# Antibody replacements against an Xre/MbcA/ParS-like antitoxin domain

An arginine stands on one of the target's helices, about a turn from a glutamate, in a site built from helices and loops. The target is an antitoxin Xre/MbcA/ParS-like toxin-binding domain-containing protein from Burkholderiaceae, and the binder is an antibody Fv. Every structure and binding outcome here is computed, with no measurement behind it.

Target sequence: MTAEALAGRPHSRRTKPAASAAKSAAASRLAHIGTAGLGAQEDDLTFFLGLAPTEQSRLIRDGMEAVIVSRIATELLEIPVQTLLASLRLPSSTINRKIAQGERLSAGESDRAARTMLIYAQAKDVLEDGRLAAEWLLRPSVELGGERPLDTLDTQTGFDRVRDILVRLEHGVTV

Starting binder: VH: QVQLKESGPGLVAPSQSLSITCTVSGFSLTSYRVNWVRQPPGKGLEWLGMILGAGITNYNSALKSRLSISKDNSKSQVFLKMNSLHTDDTARYYCARTERPFLAYWGQGTTLTVSS VL: DIQMTQSPASLSASVGETVTITCRASGNIINSLAWYQQKQGKSPQLLVYYASKLADGVPSRFSGSGSGTQYSLKINSLQPEDFGSYYCQHSFAIPLTFGGGTKLEIK

The predicted pose of the binder on its target:
């Protein structure tokens, strides 16, 4: 499941754009996502989750600022950047260079970052605690064959399985 | 208020084993990660390893064969165990809580002397 | 493993001076760097995280800078309470390696 599947949630209502200036302002904000200042831990997450599904898809296809990977690792999960890269099967030398040079992620790399943010947000909502959500993502799961949820987000199939676990947990269904 | 306090045997003979306890208060071990760091007399800091809220451990590879970190969440205690002690293991041992994977809260440390 | 080379190993300065301590990583650590102060007989205390962010309660005369493999800690208008040892540490990858330390002595 891509970030687009979660974007279908009821927050997808959009106001009618008044003019091309409104679309230009939104595009400008999208270009800067992932570069928000420190101390605003959930600004980029909240902004991304509030986007309409078509805008989430466009951000992923256009590529997020590569620094979002380091922010997910340090601000959401509180893990080393290299740990996140290994879990998402992202090539560390390429991603490190992109972060250092202020470059954008590829669409595939952005999709993995988006999946991580979406699962973190859902886990936080279910567990009602961001730190417990981060720990849950790192805990090996029998339902995932002993893998950590974070380690399965490099594929859409893994994302769908983790999302399904969280849906069942939210509704009290034991799996 | 966040606090960490180490307690250990103080003096241990070579080839014996070490067990140091870090007792924490003001936070839950299920949500926070605890690191062990040591400092030989007059020398710098050496990271030994950590235990995650979920109970998974990471170790300094140079010491991994001799180290074990565990915890008891209900007692708010983290344990460092080290086997086959050398005089080179003489150091002050600290526990510290991870914050945005940096070490914001430290215990006072406890001194271990390894001597005949 | 990423190694941290810290310099100088020791430094003497007078109150009111500005000093700079440097730390070089053997690979790009992407601002995943902290600075700690350790006063004689005390535990380390976090001064700077993410290369440039001051920890709570740290005076603004401290500042961190750098990127990639090169990082610096600057202390403006040195005060008597600033003497002690300073350590950098990366948190980019396991193991979370410290620099060798800098002992700052006030003349």
């Amino acid at each position: 499941m891509t970030a687009e599947a979660l974007a279908g949630r009821p927050h997808s209502r959009r106001t009618k754009p008044a003019a091309s200036a409104a679309k230009s302002a939104a595009a400008s904000r999208l270009a800067h996502i992932g570069t928000a200042g420190l101390g605003a831990q959930e600004d980029d997450l909240t902004f991304f989750l509030g986007l309409a599904p078509t805008e989430q898809s466009r951000l992923i296809r256009d590529g997020m600022e590569a620094v979002i990977v380091s922010r997910i690792a340090t601000e959401l999960l509180e893990i080393p950047v290299q740990t996140l890269l290994a879990s998402l099967r992202l090539p560390s030398s390429t991603i490190n260079r992109k972060i250092a040079q202020g470059e954008r992620l590829s669409a595939g790399e952005s999709d993995r970052a988006a999946r991580t943010m979406l699962i973190y947000a859902q886990a936080k909502d279910v567990l009602e605690d961001g730190r417990l959500a981060a720990e849950w993502l790192l805990r090996p799961s029998v339902e995932l064959g002993g893998e950590r949820p974070l380690d399965t987000l490099d594929t859409q199939t893994g994302f769908d399985r983790v999302r399904d676990i969280l849906v069942r947990l939210e509704h009290g269904v034991t799996v | 208020q966040v606090q960490l306090k180490e307690s250990g045997p103080g003096l241990v003979a070579p080839s014996q084993s070490l067990s140091i306890t870090c007792t924490v208060s003001g936070f839950s071990l299920t949500s926070y990660r605890v690191n062990w760091v040591r400092q030989p007399p007059g020398k710098g800091l050496e990271w030994l390893g950590m235990i995650l809220g979920a109970g998974i451990t990471n170790y300094n590879s140079a010491l991994k064969s001799r180290l074990s970190i565990s915890k008891d969440n209900s007692k708010s205690q983290v344990f460092l165990k080290m086997n086959s002690l050398h005089t080179d293991d003489t150091a002050r041992y600290y526990c510290a809580r991870t914050e945005r994977p940096f070490l914001a809260y430290w215990g006072q440390g406890t001194t271990l002397t390894v001597s005949s | 493993d990423i190694q941290m080379t810290q310099s100088p190993a020791s430094l003497s300065a007078s109150v009111g001076e500005t000093v700079t301590i440097t730390c070089r990583a053997s690979g790009n650590i992407i601002n995943s760097l902290a600075w700690y102060q350790q006063k004689q007989g005390k535990s380390p205390q976090l001064l700077v995280y993410y290369a440039s962010k001051l920890a709570d309660g740290v005076p603004s005369r401290f500042s961190g800078s750098g990127s990639g493999t090169q990082y610096s800690l600057k202390i403006n208008s040195l005060q008597p309470e600033d003497f002690g040892s300073y350590y950098c540490q990366h948190s980019f990858a396991i193991p979370l390696t410290f620099g060798g330390g800098t002992k700052l002595e006030i003349k």

HC and LC mark the binder's heavy and light chains, each numbered sequentially. Each variant is compared with the parent sequence, the best design up to that point.

## HC Y32F/L52P/T98I

Will the target be bound less tightly after HC Y32F/L52P/T98I?

Prediction: Yes, far less tightly. In the parent, HC Y32 in CDR-H1 hydrogen-bonds to target R131, HC L52 in CDR-H2 rests against target L138, and HC T98 has no lasting contact. The variant finds no reliable placement. Phenylalanine lacks the hydroxyl and proline may distort CDR-H2, but their effects cannot be separated.

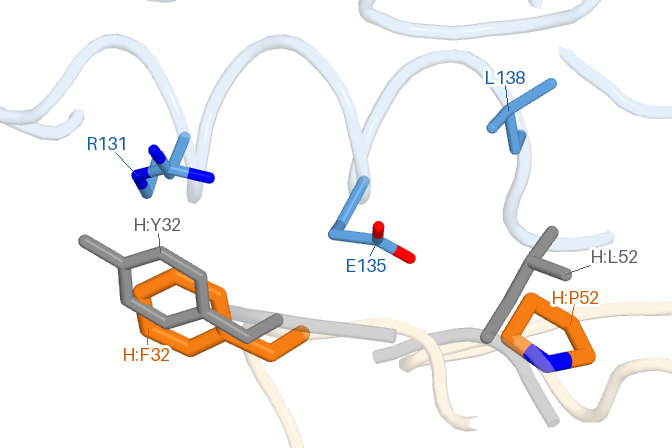
HC Y32F/L52P near target R131, E135 and L138, with old side chains gray, new ones orange and target residues blue. Only one of the repeated predictions is pictured each time, with dashes for its possible hydrogen bonds; the text follows the consensus of the predictions, so the two can differ.

## HC A54V and LC N28R/S32D

Does HC A54V with LC N28R/S32D improve binding, or is it a liability?

Prediction: It is a major liability. The parent's HC A54 bonds through its backbone to target E135 and lies against target R139, while both LC positions, in CDR-L1, only graze the target. The variant's position is uncertain. Valine may crowd CDR-H2, though either new charge could also be responsible.

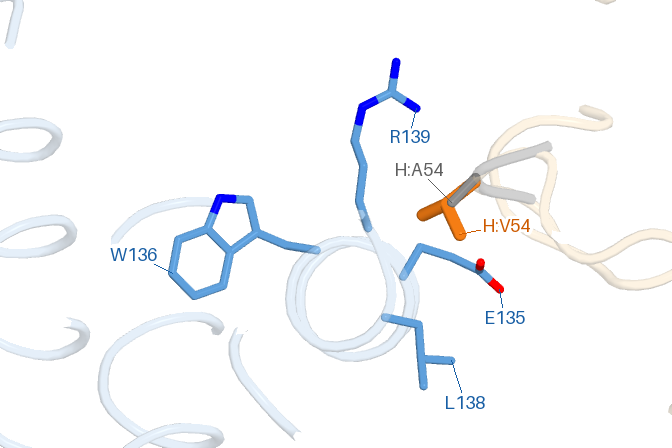
HC A54V overlaid on the parent's pose, near target E135, L138 and R139.

## HC E99K and LC K53S/F92L

Would HC E99K with LC K53S/F92L change how the binder holds the target?

Prediction: Yes, it holds far more weakly. The parent's HC E99 in CDR-H3 forms a salt bridge with target R131, and LC F92 in CDR-L3 packs against target V81, Q82 and N96. LC K53 makes no stable contact. No dependable complex emerges, plausibly because lysine repels the arginine and leucine covers less surface.

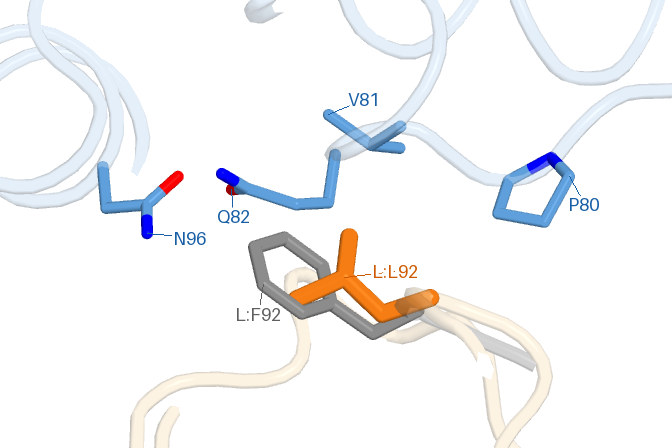
LC F92L overlaid on the parent's pose, near target V81, Q82 and N96.

## HC R33V and LC N28H/I30L

Does the grip on the target loosen after HC R33V with LC N28H/I30L?

Prediction: Yes, greatly. The parent's HC R33 hydrogen-bonds to the backbone of target L77 and E78 and pairs with target E135. LC I30 sits against target N96 and I99, and LC N28 is peripheral. The variant cannot be placed with confidence. Losing the arginine is the likeliest cause, since valine can supply none of its side-chain bonds.

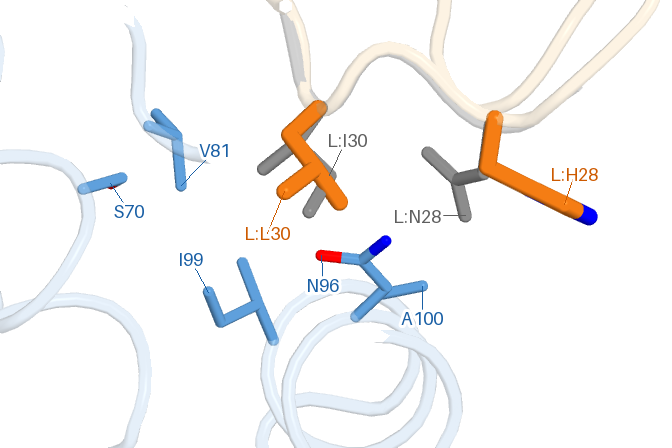
LC N28H/I30L overlaid on the parent's pose, near target V81, N96 and I99.

## LC F92Y

Is LC F92Y a help to binding or a liability?

Prediction: It helps. Tyrosine keeps the backbone-to-backbone hydrogen bonds with target V81 and Q82, along with the packing against them and target N96. It also gains a hydrogen bond to N96, which probably explains the improvement, as the hydroxyl is the only addition. This variant becomes the parent.

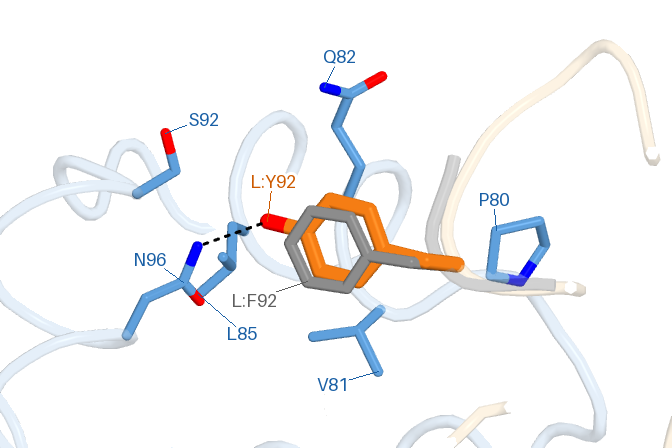
LC F92Y beside target V81, Q82 and N96.

## HC Y32Q

Would HC Y32Q leave the binder binding any differently from the parent sequence?

Prediction: No, essentially no differently. Like tyrosine, glutamine hydrogen-bonds to target R131 and packs against it, so the ring appears dispensable. HC S31 gains packing with target R131 and L132, but HC R97 comes near the like-charged R131 and HC L52 leaves target L138. The parent keeps its tyrosine.

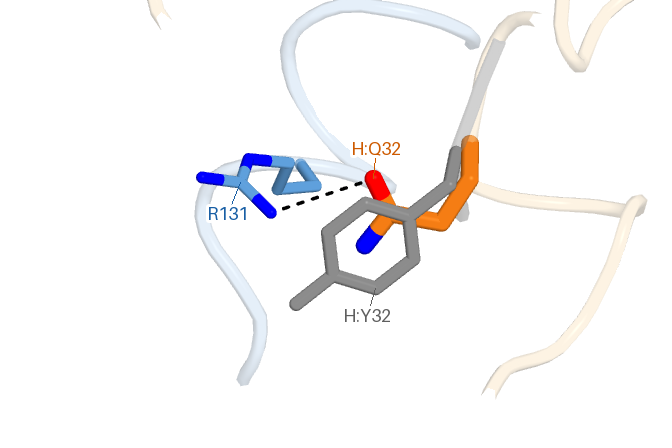
HC Y32Q beside target R131.

## HC Y32G/G53I and LC S91P

Will the target be held less tightly after HC Y32G/G53I with LC S91P?

Prediction: Yes, much less tightly. HC G32 loses the hold on target R131. HC I53 keeps its backbone bond to target E135 and adds packing, while LC P91, like serine, hardly reaches the target. Despite new backbone bonds nearby, HC L52, A54 and I56 lose contact surface on target L138, R139 and P140 respectively. The added bulk may displace CDR-H2.

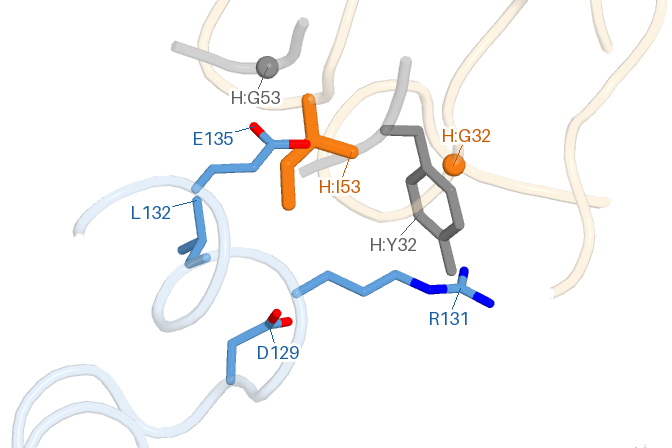
HC Y32G/G53I near target R131, L132 and E135.

## HC S31I and LC Y92D

Does HC S31I with LC Y92D strengthen binding, or count against it?

Prediction: It counts heavily against it. In the parent, HC S31 only brushes the target, whereas LC Y92 covers target V81, Q82 and N96. The variant has no trustworthy pose. A short, charged aspartate probably cannot stand in for the ring, although the isoleucine may contribute.

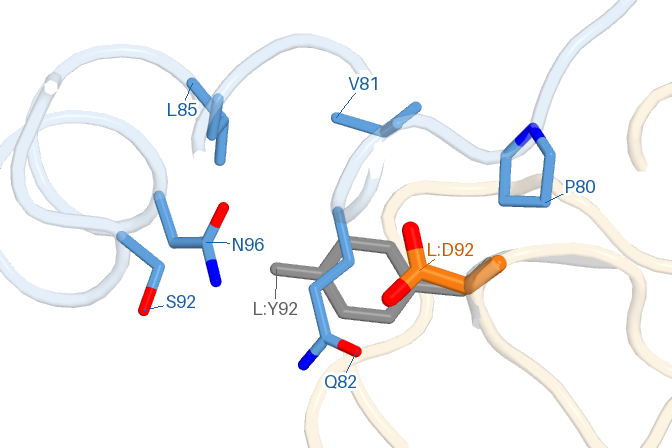
LC Y92D overlaid on the parent's pose, near target V81, Q82 and N96.

## HC R100N

Would HC R100N make any difference to binding?

Prediction: No, essentially none. Both arginine and asparagine at this CDR-H3 position hydrogen-bond to target E78 through their own backbone, which may be why the side chain matters little here. The parent retains arginine.

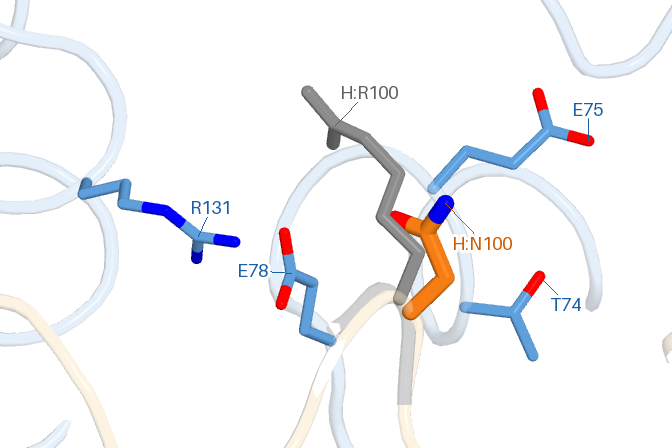
HC R100N near target E75 and E78.

## LC I94Y/L96Y

Will the target be bound less tightly after LC I94Y/L96Y?

Prediction: No, more tightly. In CDR-L3, LC Y94 lies against target P80 as isoleucine does, and LC Y96 only skims it, like leucine. Aromatic rings often stack well on proline, but these unchanged contacts do not explain the gain. Both replacements are carried forward.

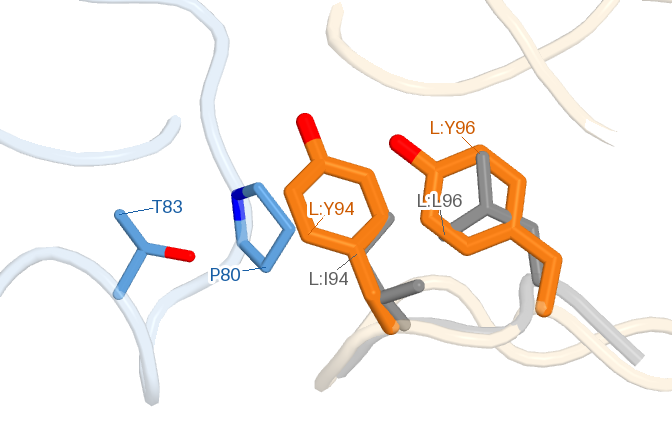
LC I94Y/L96Y near target P80 and T83.

## LC N28S/S32E/S91V

Does LC N28S/S32E/S91V improve binding, or is it a liability?

Prediction: It improves binding. Where serine only grazes target V81, the longer LC E32 packs against it and hydrogen-bonds to target S70. LC positions 28 and 91 remain marginal. LC I30 also meets target V81, and HC I56 trades target P140 for L138. Glutamate's reach is a plausible cause, though it is not tested alone. All three replacements enter the parent.

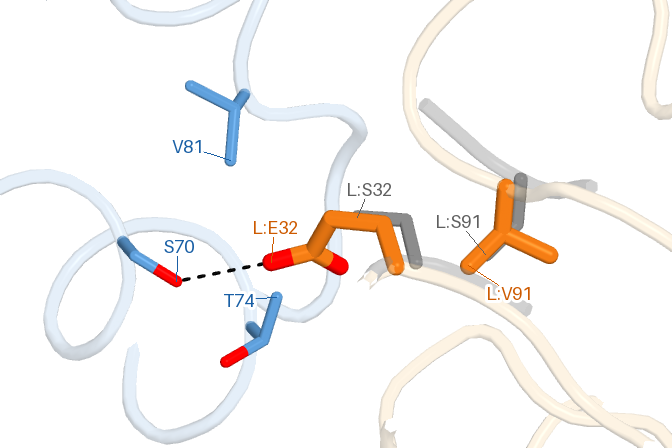
LC S32E/S91V near target S70, T74 and V81.

## HC T57I/R100K and LC Y92F

Would HC T57I/R100K with LC Y92F bind any differently from the parent sequence?

Prediction: Yes, far more weakly. In this parent HC R100 hydrogen-bonds to and packs against target Q41. Lysine exchanges that for a salt bridge with target E75, keeping the backbone bond to target E78. LC F92 loses the hydrogen bonds to target N96 and V81, and HC position 57 stays out of contact. The decline fits a preference for LC Y92, but the lysine may share the blame.

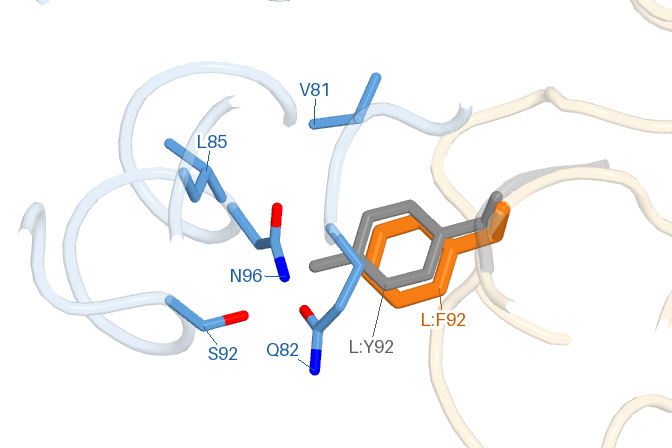
LC Y92F beside target V81, Q82 and N96.

## HC R100H and LC Y94S

Does the hold on the target weaken after HC R100H with LC Y94S?

Prediction: Yes, severely. The parent's HC R100 engages target Q41 and E78, and LC Y94 covers target P80. No convincing placement is found for the variant. Since asparagine is tolerated at HC position 100 in an earlier parent, suspicion leans toward the small serine leaving the proline uncovered.

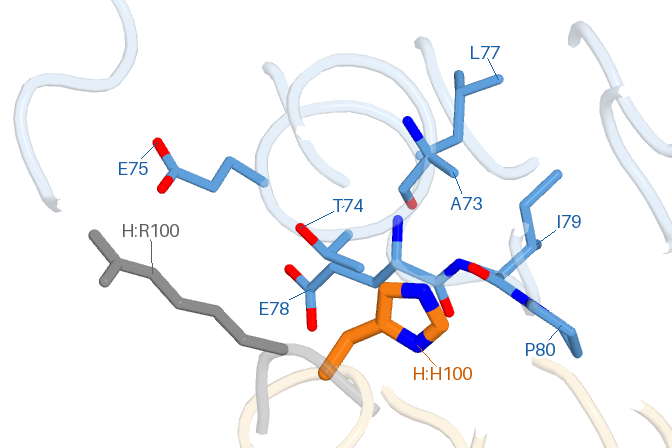
HC R100H overlaid on the parent's pose, near target T74, E75 and E78.

## HC R33F/P101I

Is HC R33F/P101I an asset to binding or a liability?

Prediction: It is a liability. Phenylalanine still touches target E78 but gives up the bonds to the target's L77 and E78 backbone and the salt bridge with E135. HC I101 adds target I79 to proline's contacts with T74 and E78. Target R131 loses its bonds to HC Y32 and E99. New hydrogen bonds, from HC T98 to target E78 and LC Y50 to target E75, apparently cannot compensate.

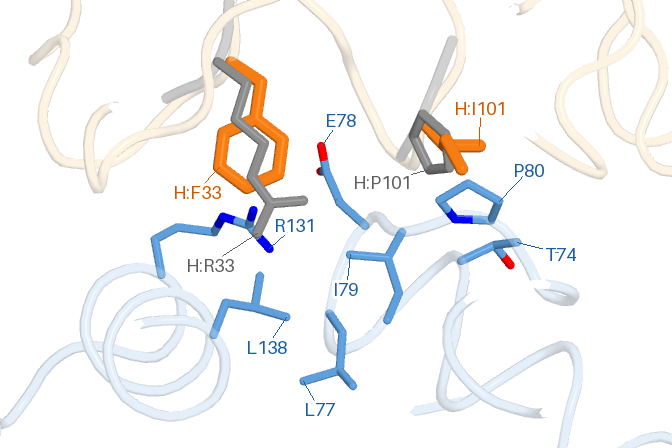
HC R33F/P101I near target T74, L77, E78 and I79.

## LC A93S

Would LC A93S alter how strongly the target is bound?

Prediction: No, not appreciably. Serine lies against target Q82 just as alanine does, and its hydroxyl gains no bond to the target. Either small residue seems to fit this CDR-L3 position, and alanine stays.

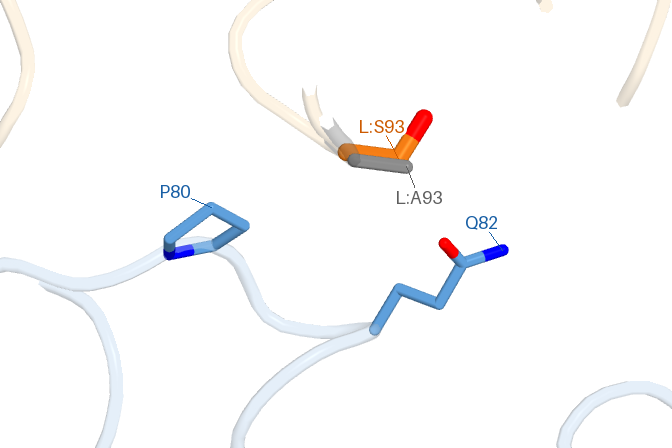
LC A93S beside target P80 and Q82.

## HC E99R and LC Y94N

Will the target be bound less tightly after HC E99R with LC Y94N?

Prediction: Yes, far less tightly. The variant removes both the acidic partner of target R131 and the ring against target P80, and its pose is unresolved. Charge repulsion and lost packing are both plausible, echoing the variants that contain HC E99K or LC Y94S.

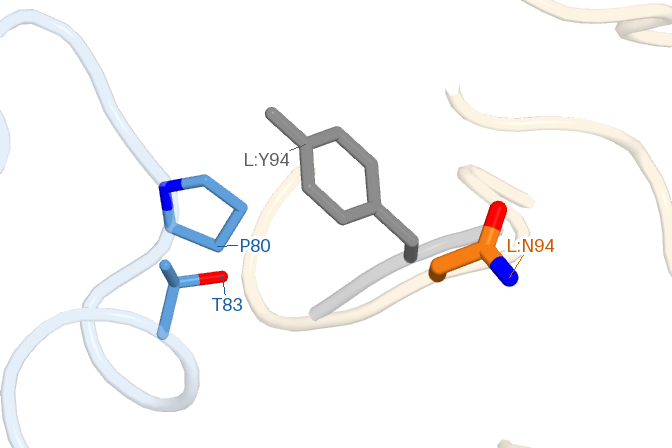
LC Y94N overlaid on the parent's pose, near target P80 and T83.

## HC L52K/I56S

Does HC L52K/I56S benefit binding, or harm it?

Prediction: It harms binding badly. Both parent residues pack against target L138, whereas lysine scarcely reaches it and serine loses contact. The binder shifts, with HC A54 leaving target R139 and HC R100 leaving target Q41, while LC Y50 gains target E75. This suggests that L138 needs a nonpolar partner.

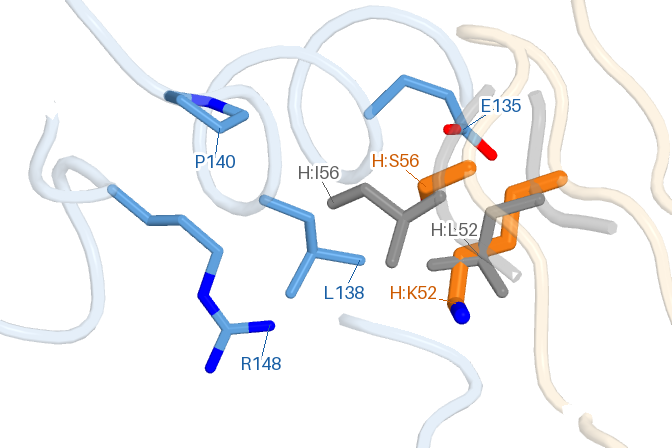
HC L52K/I56S near target E135, L138 and P140.

## What the target wants from a binder

The best design carries LC N28S/S32E/S91V/F92Y/I94Y/L96Y with the original HC. It is predicted to bind far better than the start, and its interface is modelled with confidence.

Final binder: VH: QVQLKESGPGLVAPSQSLSITCTVSGFSLTSYRVNWVRQPPGKGLEWLGMILGAGITNYNSALKSRLSISKDNSKSQVFLKMNSLHTDDTARYYCARTERPFLAYWGQGTTLTVSS VL: DIQMTQSPASLSASVGETVTITCRASGSIINELAWYQQKQGKSPQLLVYYASKLADGVPSRFSGSGSGTQYSLKINSLQPEDFGSYYCQHVYAYPYTFGGGTKLEIK

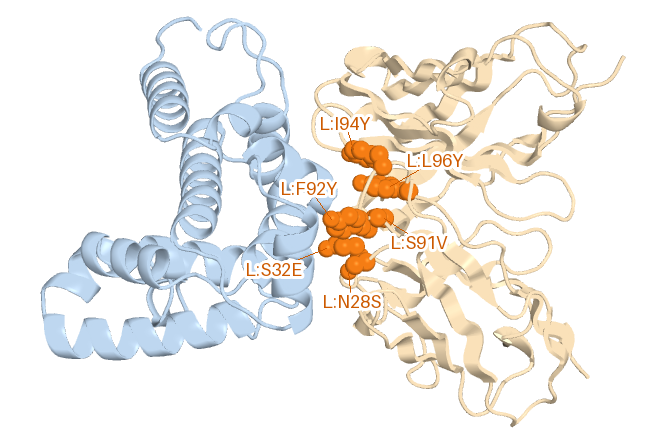
The final complex, with the target pale blue, the binder pale orange and side chains that differ from the start as orange spheres.

On the HC, the predictions favor complementary charges: E99 opposite target R131, and R33 opposite target E135 and the L77 and E78 backbone. HC position 32 suits a hydrogen-bonding side chain, tyrosine or glutamine. CDR-H2 appears to need nonpolar L52 and I56 against target L138, with small G53 and A54 bringing the backbone to target E135.

On the LC, they favor Y92 across target V81, Q82 and N96, tyrosines 94 and 96 at target P80, and E32 reaching target S70. LC position 93 accepts alanine or serine. Of the gains, only LC F92Y is established by a single replacement.

The predictions discourage a positive charge at HC 99, loss of HC R33, polar residues facing target L138, extra bulk at HC 53 or 54, and small polar residues at LC 92 or 94. Each of these warnings is an inference from variants with several replacements.